# Mutating a nanobody against adenosylmethionine decarboxylase

The target was adenosylmethionine decarboxylase from Rhodobacterales, an enzyme of polyamine synthesis. The site combined a helical surface with a neighboring loop and strand, mixing hydrophobic and charged side chains.

Target sequence, possibly a single domain: MHYTPGTHILLDLHDAHHLNEVETIRKVMLDAAHEVGAHVVDQKFHVFGGGAGVTGVVLLRESHISIHTWPESCFAAVDIFLCGGLSADPAIDLMRRVLRAGRVEVTKVTRGQNRDTPAG

Starting binder, a 119-residue nanobody: QVKLQESGGGLVQPGGSLRLSCASSVPLSSFTAMGWYRQAPGKQRELVAGILFVSITKYADSVKGRFTISRDDAKNTVFLQMNSLTTEDTAVYYCNARRWEGTRLNDYWGQGTQVTVSS

Backbone model:
Amino acid sequence: MHYTPGTHILLDLHDAHHLNEVETIRKVMLDAAHEVGAHVVDQKFHVFGGGAGVTGVVLLRESHISIHTWPESCFAAVDIFLCGGLSADPAIDLMRRVLRAGRVEVTKVTRGQNRDTPAG
Amino acid sequence: QVKLQESGGGLVQPGGSLRLSCASSVPLSSFTAMGWYRQAPGKQRELVAGILFVSITKYADSVKGRFTISRDDAKNTVFLQMNSLTTEDTAVYYCNARRWEGTRLNDYWGQGTQVTVSS
Repeated sequence: MHYTPGTHILLDLHDAHHLNEVETIRKVMLDAAHEVGAHVVDQKFHVFGGGAGVTGVVLLRESHISIHTWPESCFAAVDIFLCGGLSADPAIDLMRRVLRAGRVEVTKVTRGQNRDTPAG
Repeated sequence: QVKLQESGGGLVQPGGSLRLSCASSVPLSSFTAMGWYRQAPGKQRELVAGILFVSITKYADSVKGRFTISRDDAKNTVFLQMNSLTTEDTAVYYCNARRWEGTRLNDYWGQGTQVTVSS
């Protein structure tokens, strides 16, 4: 493929656990990037304090993965943006299992699509 | 400096059991994954059993139901319980642990322990 718009995977993790544990969140985000075959170039995580949650991003050579958690609601919002060919499925499964989410909702959005985009 | 030391290998008859131990010089919580690999003569090293985080386990198909991986964080030790051993399990068994150091995923290996299954 000469050019392929990226795919954005939005994960809503409900009834999830470990959402105020920054080291667990950091490790699972880094492992998720590794499992999809992406190359990590940087990372940043912020803890809000008082058990209020974590927000963070893992920067990839190809794109990025991010998370924001609400421990008080047992909820996490994850976005996984992958360029060309890479499947998010291994990352989705890992996030669900490590954070022990009771329910996962997945939304997929294709980015950069033109109305009459030819194969390229 | 991360060091991993295996023990518990030896000679055992078919149908027997062995328990391998891997002592870590650092807390197990510093790793994202730990596991056991094995290498038989003339073969490539293969994953036998792994444990992600605290309790997510994975096993090679050839050992499912016979081998159990576990960890004891207080002792900084990972175990492999091997039951119902066959001659096909003869190999050098290596402890492996993985840890993120910044943006790099580093692998650490022990020196290996020989397991020999023979009559």

All structures and binding outcomes here were predicted by computation, not measured. Numbering runs sequentially along each chain, without an antibody scheme. Residues belong to the binder unless marked as the target's.

Initially, CDR1 met target Lys27 and Asp31, CDR2 covered the helices around target Val28 and Val98, and CDR3 stretched from target Leu30 and His34 to the strand. Each design was made from the best so far, the incumbent, and compared with it.

## Design 1: isoleucine in place of Ser30, aspartate in place of Ser55, leucine in place of Ile56, proline in place of Arg104

Applied to the starting binder, these mutations were predicted to be highly detrimental to binding. Only Ile56 had made substantial contact, against target Arg97 and Val98. Leucine may have fitted there less well, or proline may have distorted CDR3, but the variant had no reliable pose to examine.

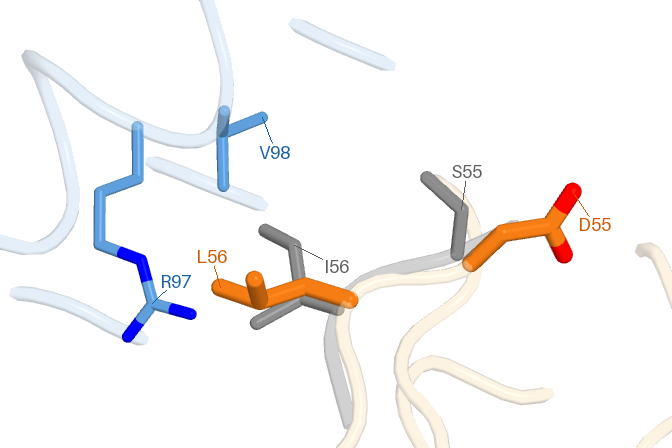
Leucine in place of Ile56 and aspartate in place of Ser55, overlaid on the earlier pose, with old side chains gray, new ones orange and target Arg97 and Val98 blue. In every panel, a dashed line is a polar contact in that particular model; the text counts only contacts that most of the models share.

## Design 2: asparagine in place of Thr32, tyrosine in place of Phe53, leucine in place of Gly102, threonine in place of Leu105

Relative to the incumbent, this set greatly weakened the predicted association. Thr32 had hydrogen-bonded to target Asp31 and the Gly102 backbone to target Gln43, while Phe53 and Leu105 supplied packing. With every CDR altered and the pose uncertain, no single mutation could be blamed.

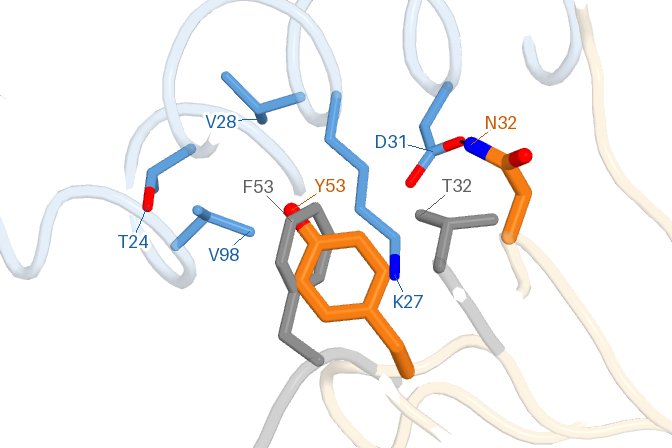
Tyrosine in place of Phe53 and asparagine in place of Thr32, with target Lys27, Val28, Asp31 and Val98.

## Design 3: alanine in place of Thr57

Taken on its own, this mutation appeared binding-neutral in the prediction, and the incumbent stayed. Thr57 in CDR2 had only grazed target Arg97. Alanine made no lasting contact, while Leu52 settled against target Leu94. The threonine side chain seemed dispensable in this background.

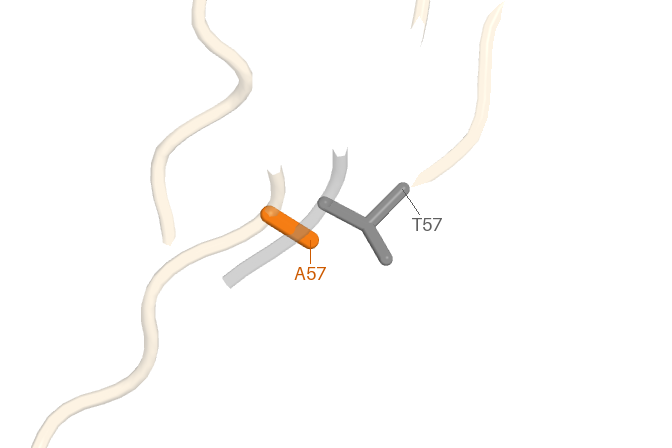
Alanine in place of Thr57, with no target residue near enough to draw.

## Design 4: serine in place of Phe31, histidine in place of Thr32, serine in place of Thr57, tyrosine in place of Trp100

Predicted affinity for this variant fell sharply. Trp100 in CDR3 had rested against target Leu30, His34 and Val40 and hydrogen-bonded to target Asp31, as had Thr32. Replacing both may have disrupted bonding around that carboxylate, although the new contacts could not be established.

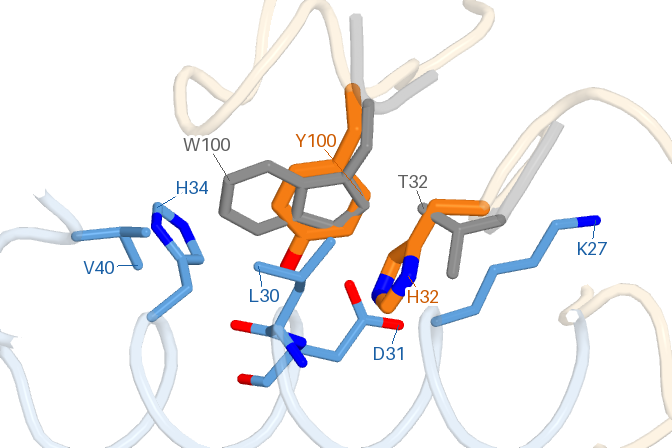
Tyrosine in place of Trp100 and histidine in place of Thr32, overlaid on the earlier pose beside target Leu30, Asp31, His34 and Val40.

## Design 5: tyrosine in place of Phe53, glutamine in place of Arg98, leucine in place of Trp100, isoleucine in place of Leu105

This variant's modelled grip was far looser than before, and its placement was uncertain. Phe53 had covered target Lys27, Val28 and Val98, a surface that might resist a hydroxyl. Leucine also lacked the indole NH that lets tryptophan bond to target Asp31. Neither effect was isolated here.

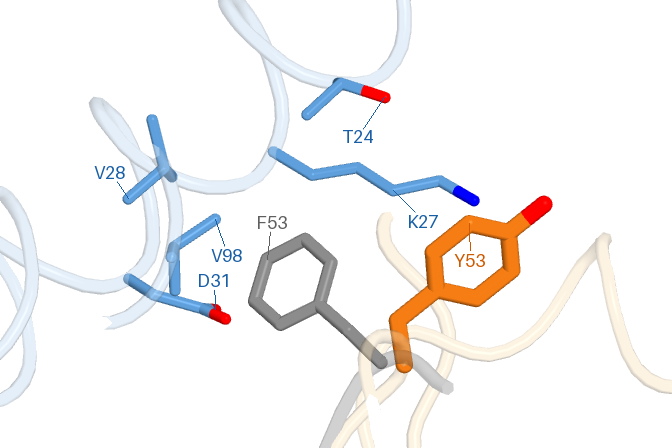
Tyrosine in place of Phe53, overlaid on the earlier pose near target Lys27, Val28 and Val98.

## Design 6: glycine in place of Ser30, phenylalanine in place of Leu52, aspartate in place of Gly102, arginine in place of Leu105

The prediction classed this mutant as strongly affinity-reducing and gave no dependable pose. Charges arrived where Gly102 had approached target Gln43 and Leu105 had leaned on target His34. Crowding at the strand or loss of nonpolar packing may have contributed.

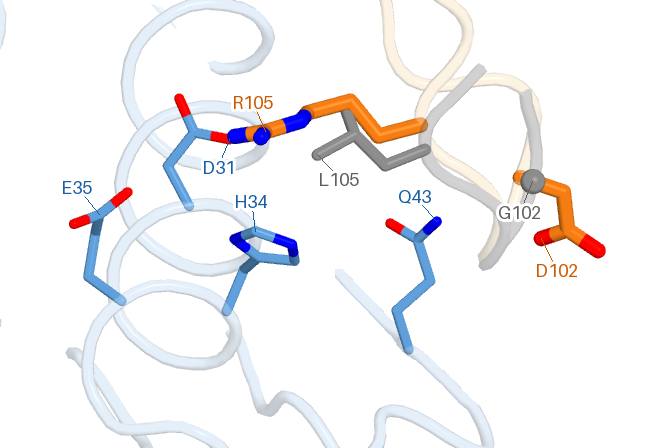
Arginine in place of Leu105 and aspartate in place of Gly102, with target Asp31, His34, Glu35 and Gln43.

## Design 7: asparagine in place of Leu52

Applied to this binder, asparagine in place of Leu52 was predicted to be detrimental to binding. Leu52 in CDR2 had merely brushed target Leu94, and the mutant could not be placed reliably. So light a contact did not readily explain the loss. The starting binder remained the incumbent.

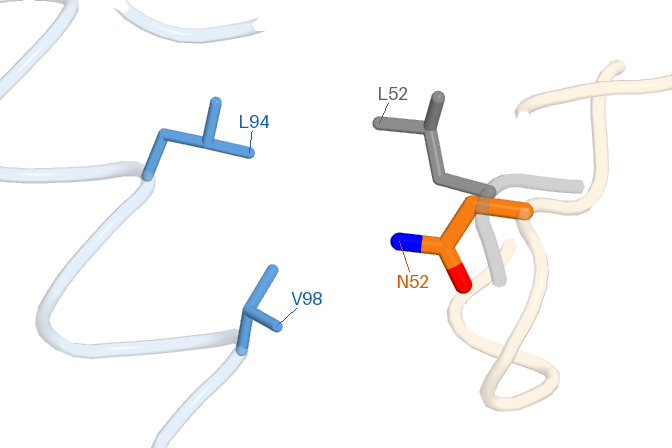
Asparagine in place of Leu52, overlaid on the earlier pose near target Leu94 and Val98.

## Design 8: lysine in place of Ser29, asparagine in place of Thr32, valine in place of Phe53, valine in place of Ile56

Relative to the incumbent, these mutations strengthened the predicted association, and all were carried forward. In CDR1, Lys29 kept the backbone hydrogen bond to target Lys27, and Asn32 kept the bond to target Asp31. In CDR2, Val53 lay against target Thr24, Lys27 and Val98, and Val56 against target Arg97 and Val98.

Nearby, Val54 gained packing with target His18 and Val98, and the Thr57 backbone bonded to target Arg97, though Thr103 in CDR3 lost contact with target Asp42. Smaller side chains may have let CDR2 settle closer, but the credit belonged to the whole set.

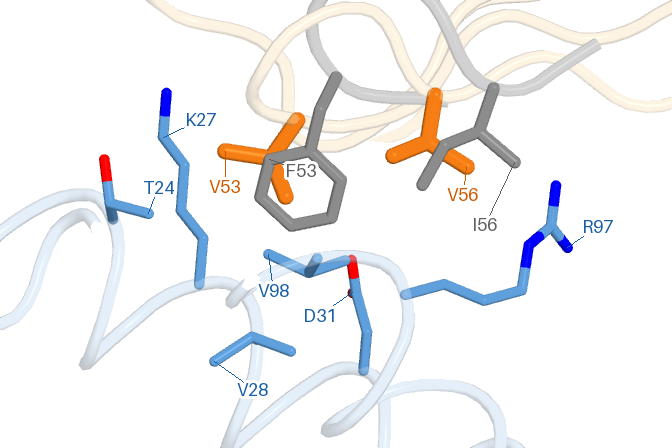
Valine in place of both Phe53 and Ile56, with target Thr24, Lys27, Arg97 and Val98.

## Design 9: proline in place of Lys29, phenylalanine in place of Asn32, isoleucine in place of Val53, aspartate in place of Thr103

Taken together, these mutations appeared to disfavor binding strongly in the model. Phenylalanine could not reproduce the hydrogen bond from Asn32 to target Asp31, and proline constrained a backbone that had bonded to target Lys27. Aspartate added charge where Thr103 had met target Val40 and Val41. Without a trustworthy pose, each remained only a possible cause.

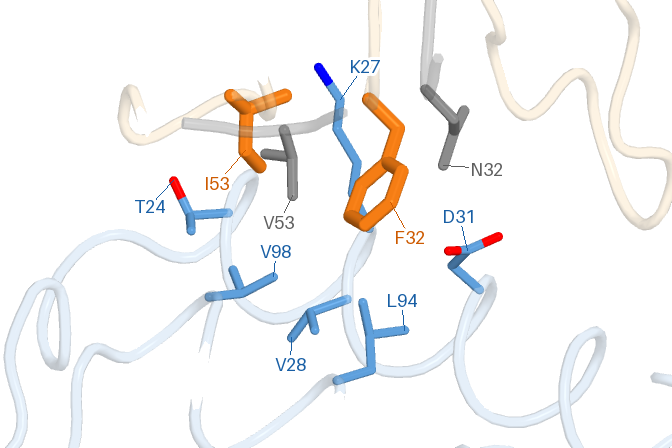
Phenylalanine in place of Asn32 and isoleucine in place of Val53, with target Lys27, Asp31 and Val98.

## Design 10: leucine in place of Arg98

Predicted affinity for this single mutant dropped steeply, and no clear binding arrangement emerged. Arg98 had made only glancing contact with target His34, too little to explain the result. Near the base of CDR3, it may have supported the loop's shape.

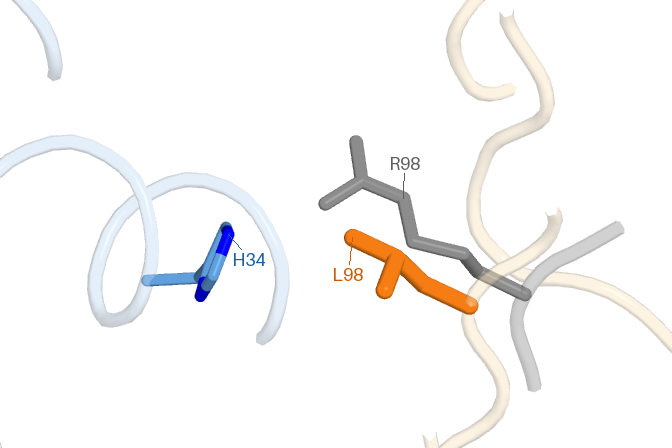
Leucine in place of Arg98, with target His34.

## Design 11: asparagine in place of Thr103

The variant's modelled grip was tighter than before, and it became the incumbent. Thr103 in CDR3 had rested on target Val40 and Val41. Asparagine retained that packing, reached target Asp42, and hydrogen-bonded to target Gln43 and the backbone of target Val41.

An amide can both donate and accept hydrogen bonds, which probably suited this strand. The gain came even though Val53 lost contact with target Thr24.

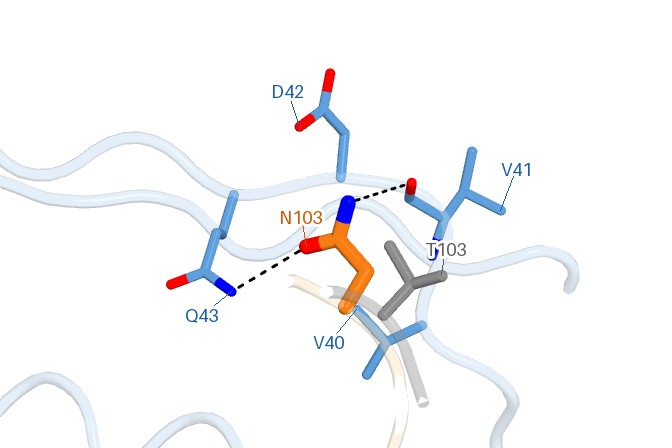
Asparagine in place of Thr103, with target Val40, Val41, Asp42 and Gln43.

## Design 12: isoleucine in place of Val53, valine in place of Arg98, lysine in place of Asn103, alanine in place of Leu105

This mutant's computed class was strongly affinity-reducing, with its pose unresolved. It gave up the amide that had bonded to the target strand, shortened the side chain against target His34, and replaced the sensitive Arg98. Any of these could have mattered.

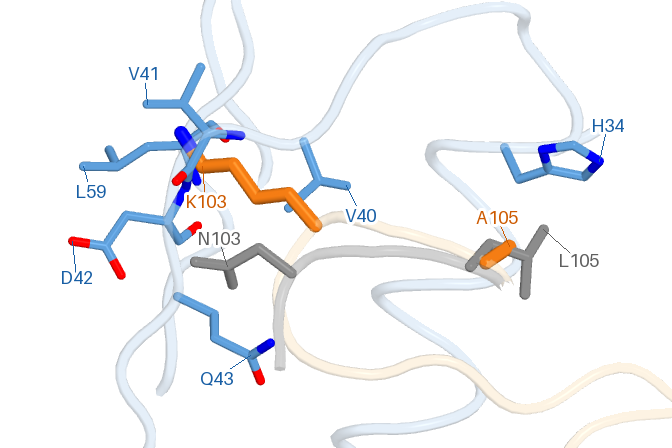
Lysine in place of Asn103 and alanine in place of Leu105, overlaid on the earlier pose near target His34 and Val40 through Gln43.

## Design 13: leucine in place of Phe31, isoleucine in place of Val56, isoleucine in place of Thr57, lysine in place of Asn103

Applied to the incumbent, this set was predicted to harm binding severely. Lysine might seem a good partner for target Asp42, but it cannot accept hydrogen bonds as asparagine can. The other mutations lay beside target Lys27 and Arg97, and no reliable pose helped separate their effects.

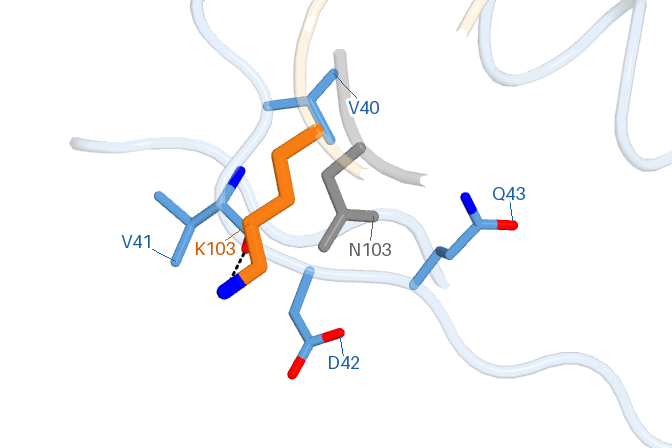
Lysine in place of Asn103, with target Val40 through Gln43.

## Design 14: alanine in place of Val53, aspartate in place of Gly102, glutamate in place of Asn103, serine in place of Leu105

Against the incumbent, these mutations greatly weakened the computed association and left the placement in doubt. Acids replaced the residues that had bonded to target Gln43, possibly inviting repulsion from target Asp42. Alanine and serine also offered less surface to target Val98 and His34, respectively.

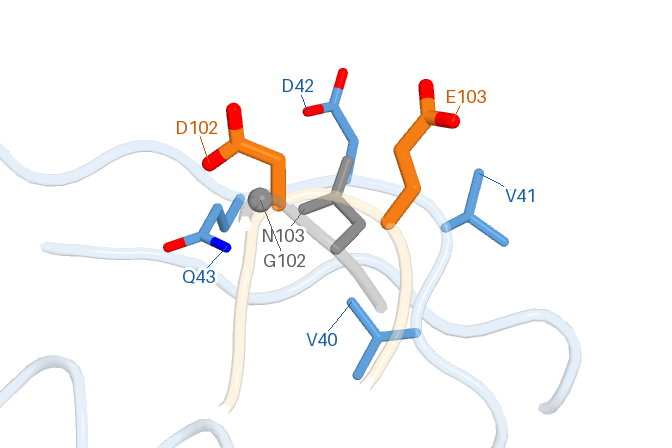
Glutamate in place of Asn103 and aspartate in place of Gly102, overlaid on the earlier pose beside target Val40 through Gln43.

## Design 15: histidine in place of Lys29, isoleucine in place of Leu52, glycine in place of Val54, glutamate in place of Leu105

As a group, these mutations appeared to disfavor predicted binding heavily. Glycine removed the side chain that had met target His18 and Val98, and glutamate replaced a nonpolar partner of target His34. Lost packing was a plausible cause, though no dependable pose confirmed it.

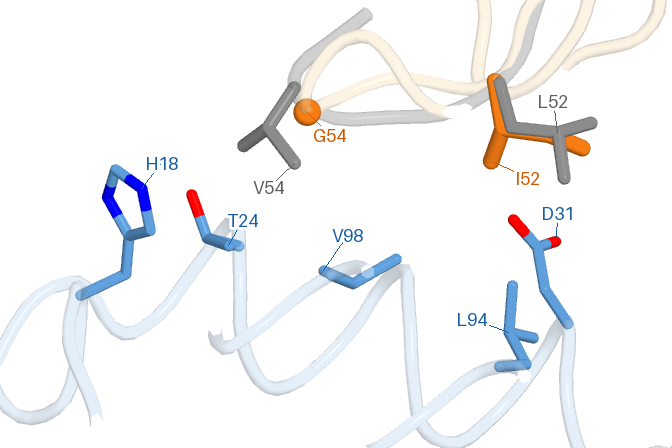
Glycine in place of Val54 and isoleucine in place of Leu52, overlaid on the earlier pose near target His18, Leu94 and Val98.

## Design 16: asparagine in place of Leu52, phenylalanine in place of Val53, isoleucine in place of Val56, tyrosine in place of Asp107

Predicted affinity for this variant went up, making it the incumbent. Asp107 in CDR3 had lacked a steady contact, whereas tyrosine hydrogen-bonded to target His34. The restored Phe53 added target Thr24 and Val28 to the surface valine had covered, and Ile56 stayed against target Arg97 and Val98. Meanwhile, Val54 left target His18, and Thr57 lost its bond to target Arg97.

Asn52 only skimmed target Leu94 and Val98. It had been unfavorable alone in design 7, so either its effect depended on its neighbors or the other mutations outweighed it.

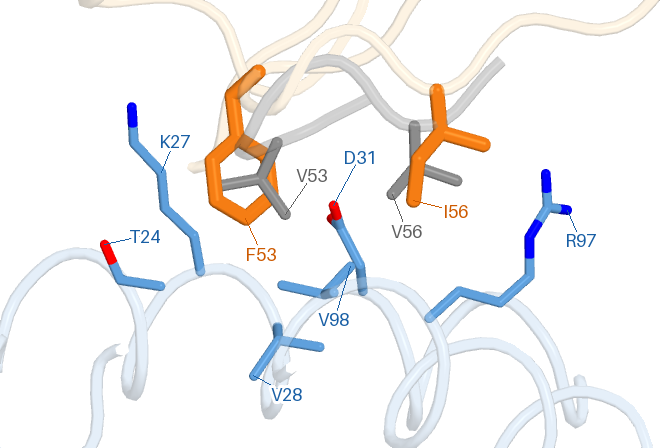
Phenylalanine in place of Val53 and isoleucine in place of Val56, with target Thr24, Lys27, Val28, Arg97 and Val98.

## Design 17: tyrosine in place of Phe53

The tyrosine variant's predicted grip was much looser than before. Phenylalanine had fitted among target Thr24, Lys27, Val28 and Val98, but tyrosine kept only target Lys27. Over in CDR3, Asn103 lost its packing with target Val40 and its bond to target Val41. The hydroxyl probably suited the largely nonpolar patch poorly, shifting the binder enough to disturb another loop.

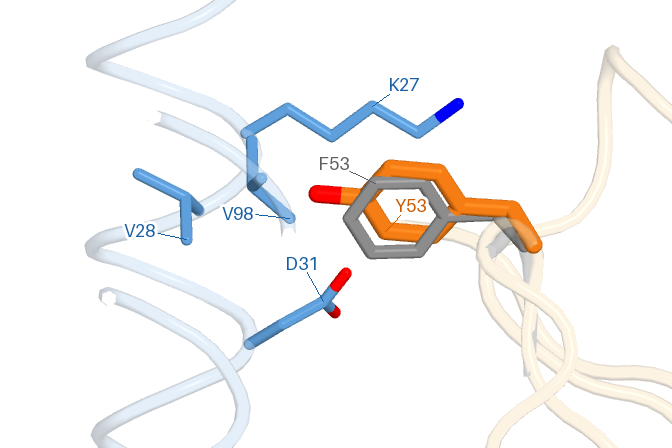
Tyrosine in place of Phe53, with the old binder overlaid on the new pose near target Lys27, Val28, Asp31 and Val98.

## Design 18: aspartate in place of Asn32

This mutant was classed as strongly affinity-reducing in the prediction. Asn32 had nestled against target Lys27 and Asp31, hydrogen-bonding to the latter. Aspartate, though similar in shape, put a negative charge beside that carboxylate, making repulsion the likely cause. Asn103 also lost packing with target Val41.

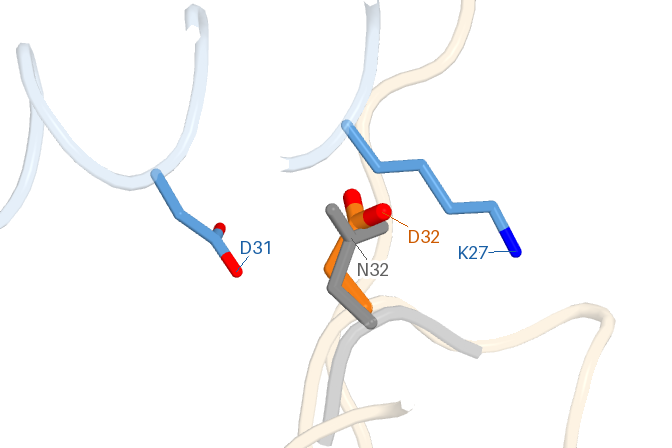
Aspartate in place of Asn32, with target Lys27 and Asp31.

## Design 19: leucine in place of Trp100

Applied alone, leucine in place of Trp100 was predicted to be very detrimental to binding. Tryptophan had covered target Leu30 and Val40 while bonding to target Asp31. The mutant had no convincing pose, suggesting that a smaller, purely hydrophobic side chain could not do both jobs.

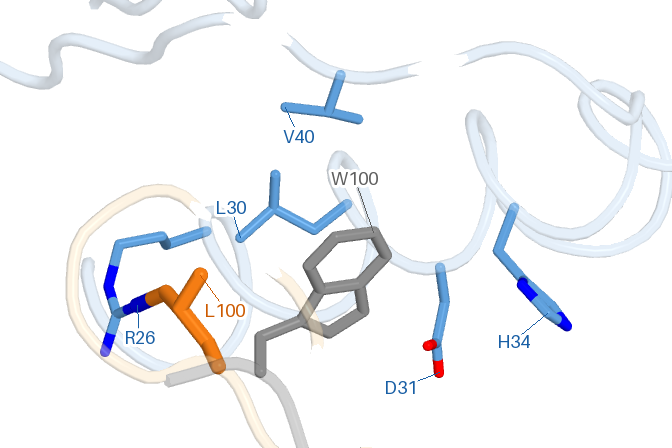
Leucine in place of Trp100, with target Leu30, Asp31, His34 and Val40.

## The resulting binder and what the predictions favored

Design 16 was the best overall, with a confidently modelled interface and far better predicted binding than the start. It carried lysine in place of Ser29, tyrosine in place of Asp107, and asparagine in place of each of Thr32, Leu52 and Thr103.

Its sequence: QVKLQESGGGLVQPGGSLRLSCASSVPLKSFNAMGWYRQAPGKQRELVAGINFVSITKYADSVKGRFTISRDDAKNTVFLQMNSLTTEDTAVYYCNARRWEGNRLNYYWGQGTQVTVSS

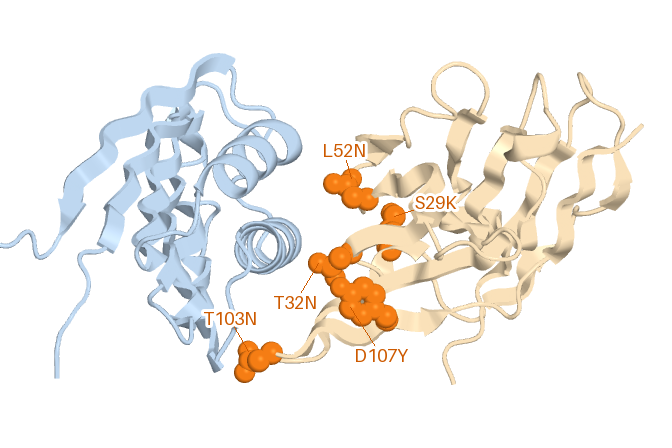
The final complex, with the target pale blue, the binder pale orange and side chains that differ from the start as orange spheres.

On the helices, the predictions favored nonpolar CDR2 side chains around target Val98: Phe53, Val54 and Ile56, although valines at 53 and 56 also served in an improved design. Target Asp31 was best met by neutral hydrogen-bond donors, Asn32 and the broad ring of Trp100. Position 29 bonded to target Lys27 through its backbone, with either serine or lysine.

At the strand, the predictions favored Gly102 beside Asn103, whose amide gave the only gain traced to a single mutation. Leu105 and Tyr107 supplied packing and a hydrogen bond at target His34, though neither was tested alone.

The clearest things to avoid were a tyrosine hydroxyl at binder position 53, negative charge at 32, and leucine in place of Trp100 or the lightly contacting Arg98. Charged residues at 102, 103 and 105 also accompanied large predicted losses, but always alongside other mutations.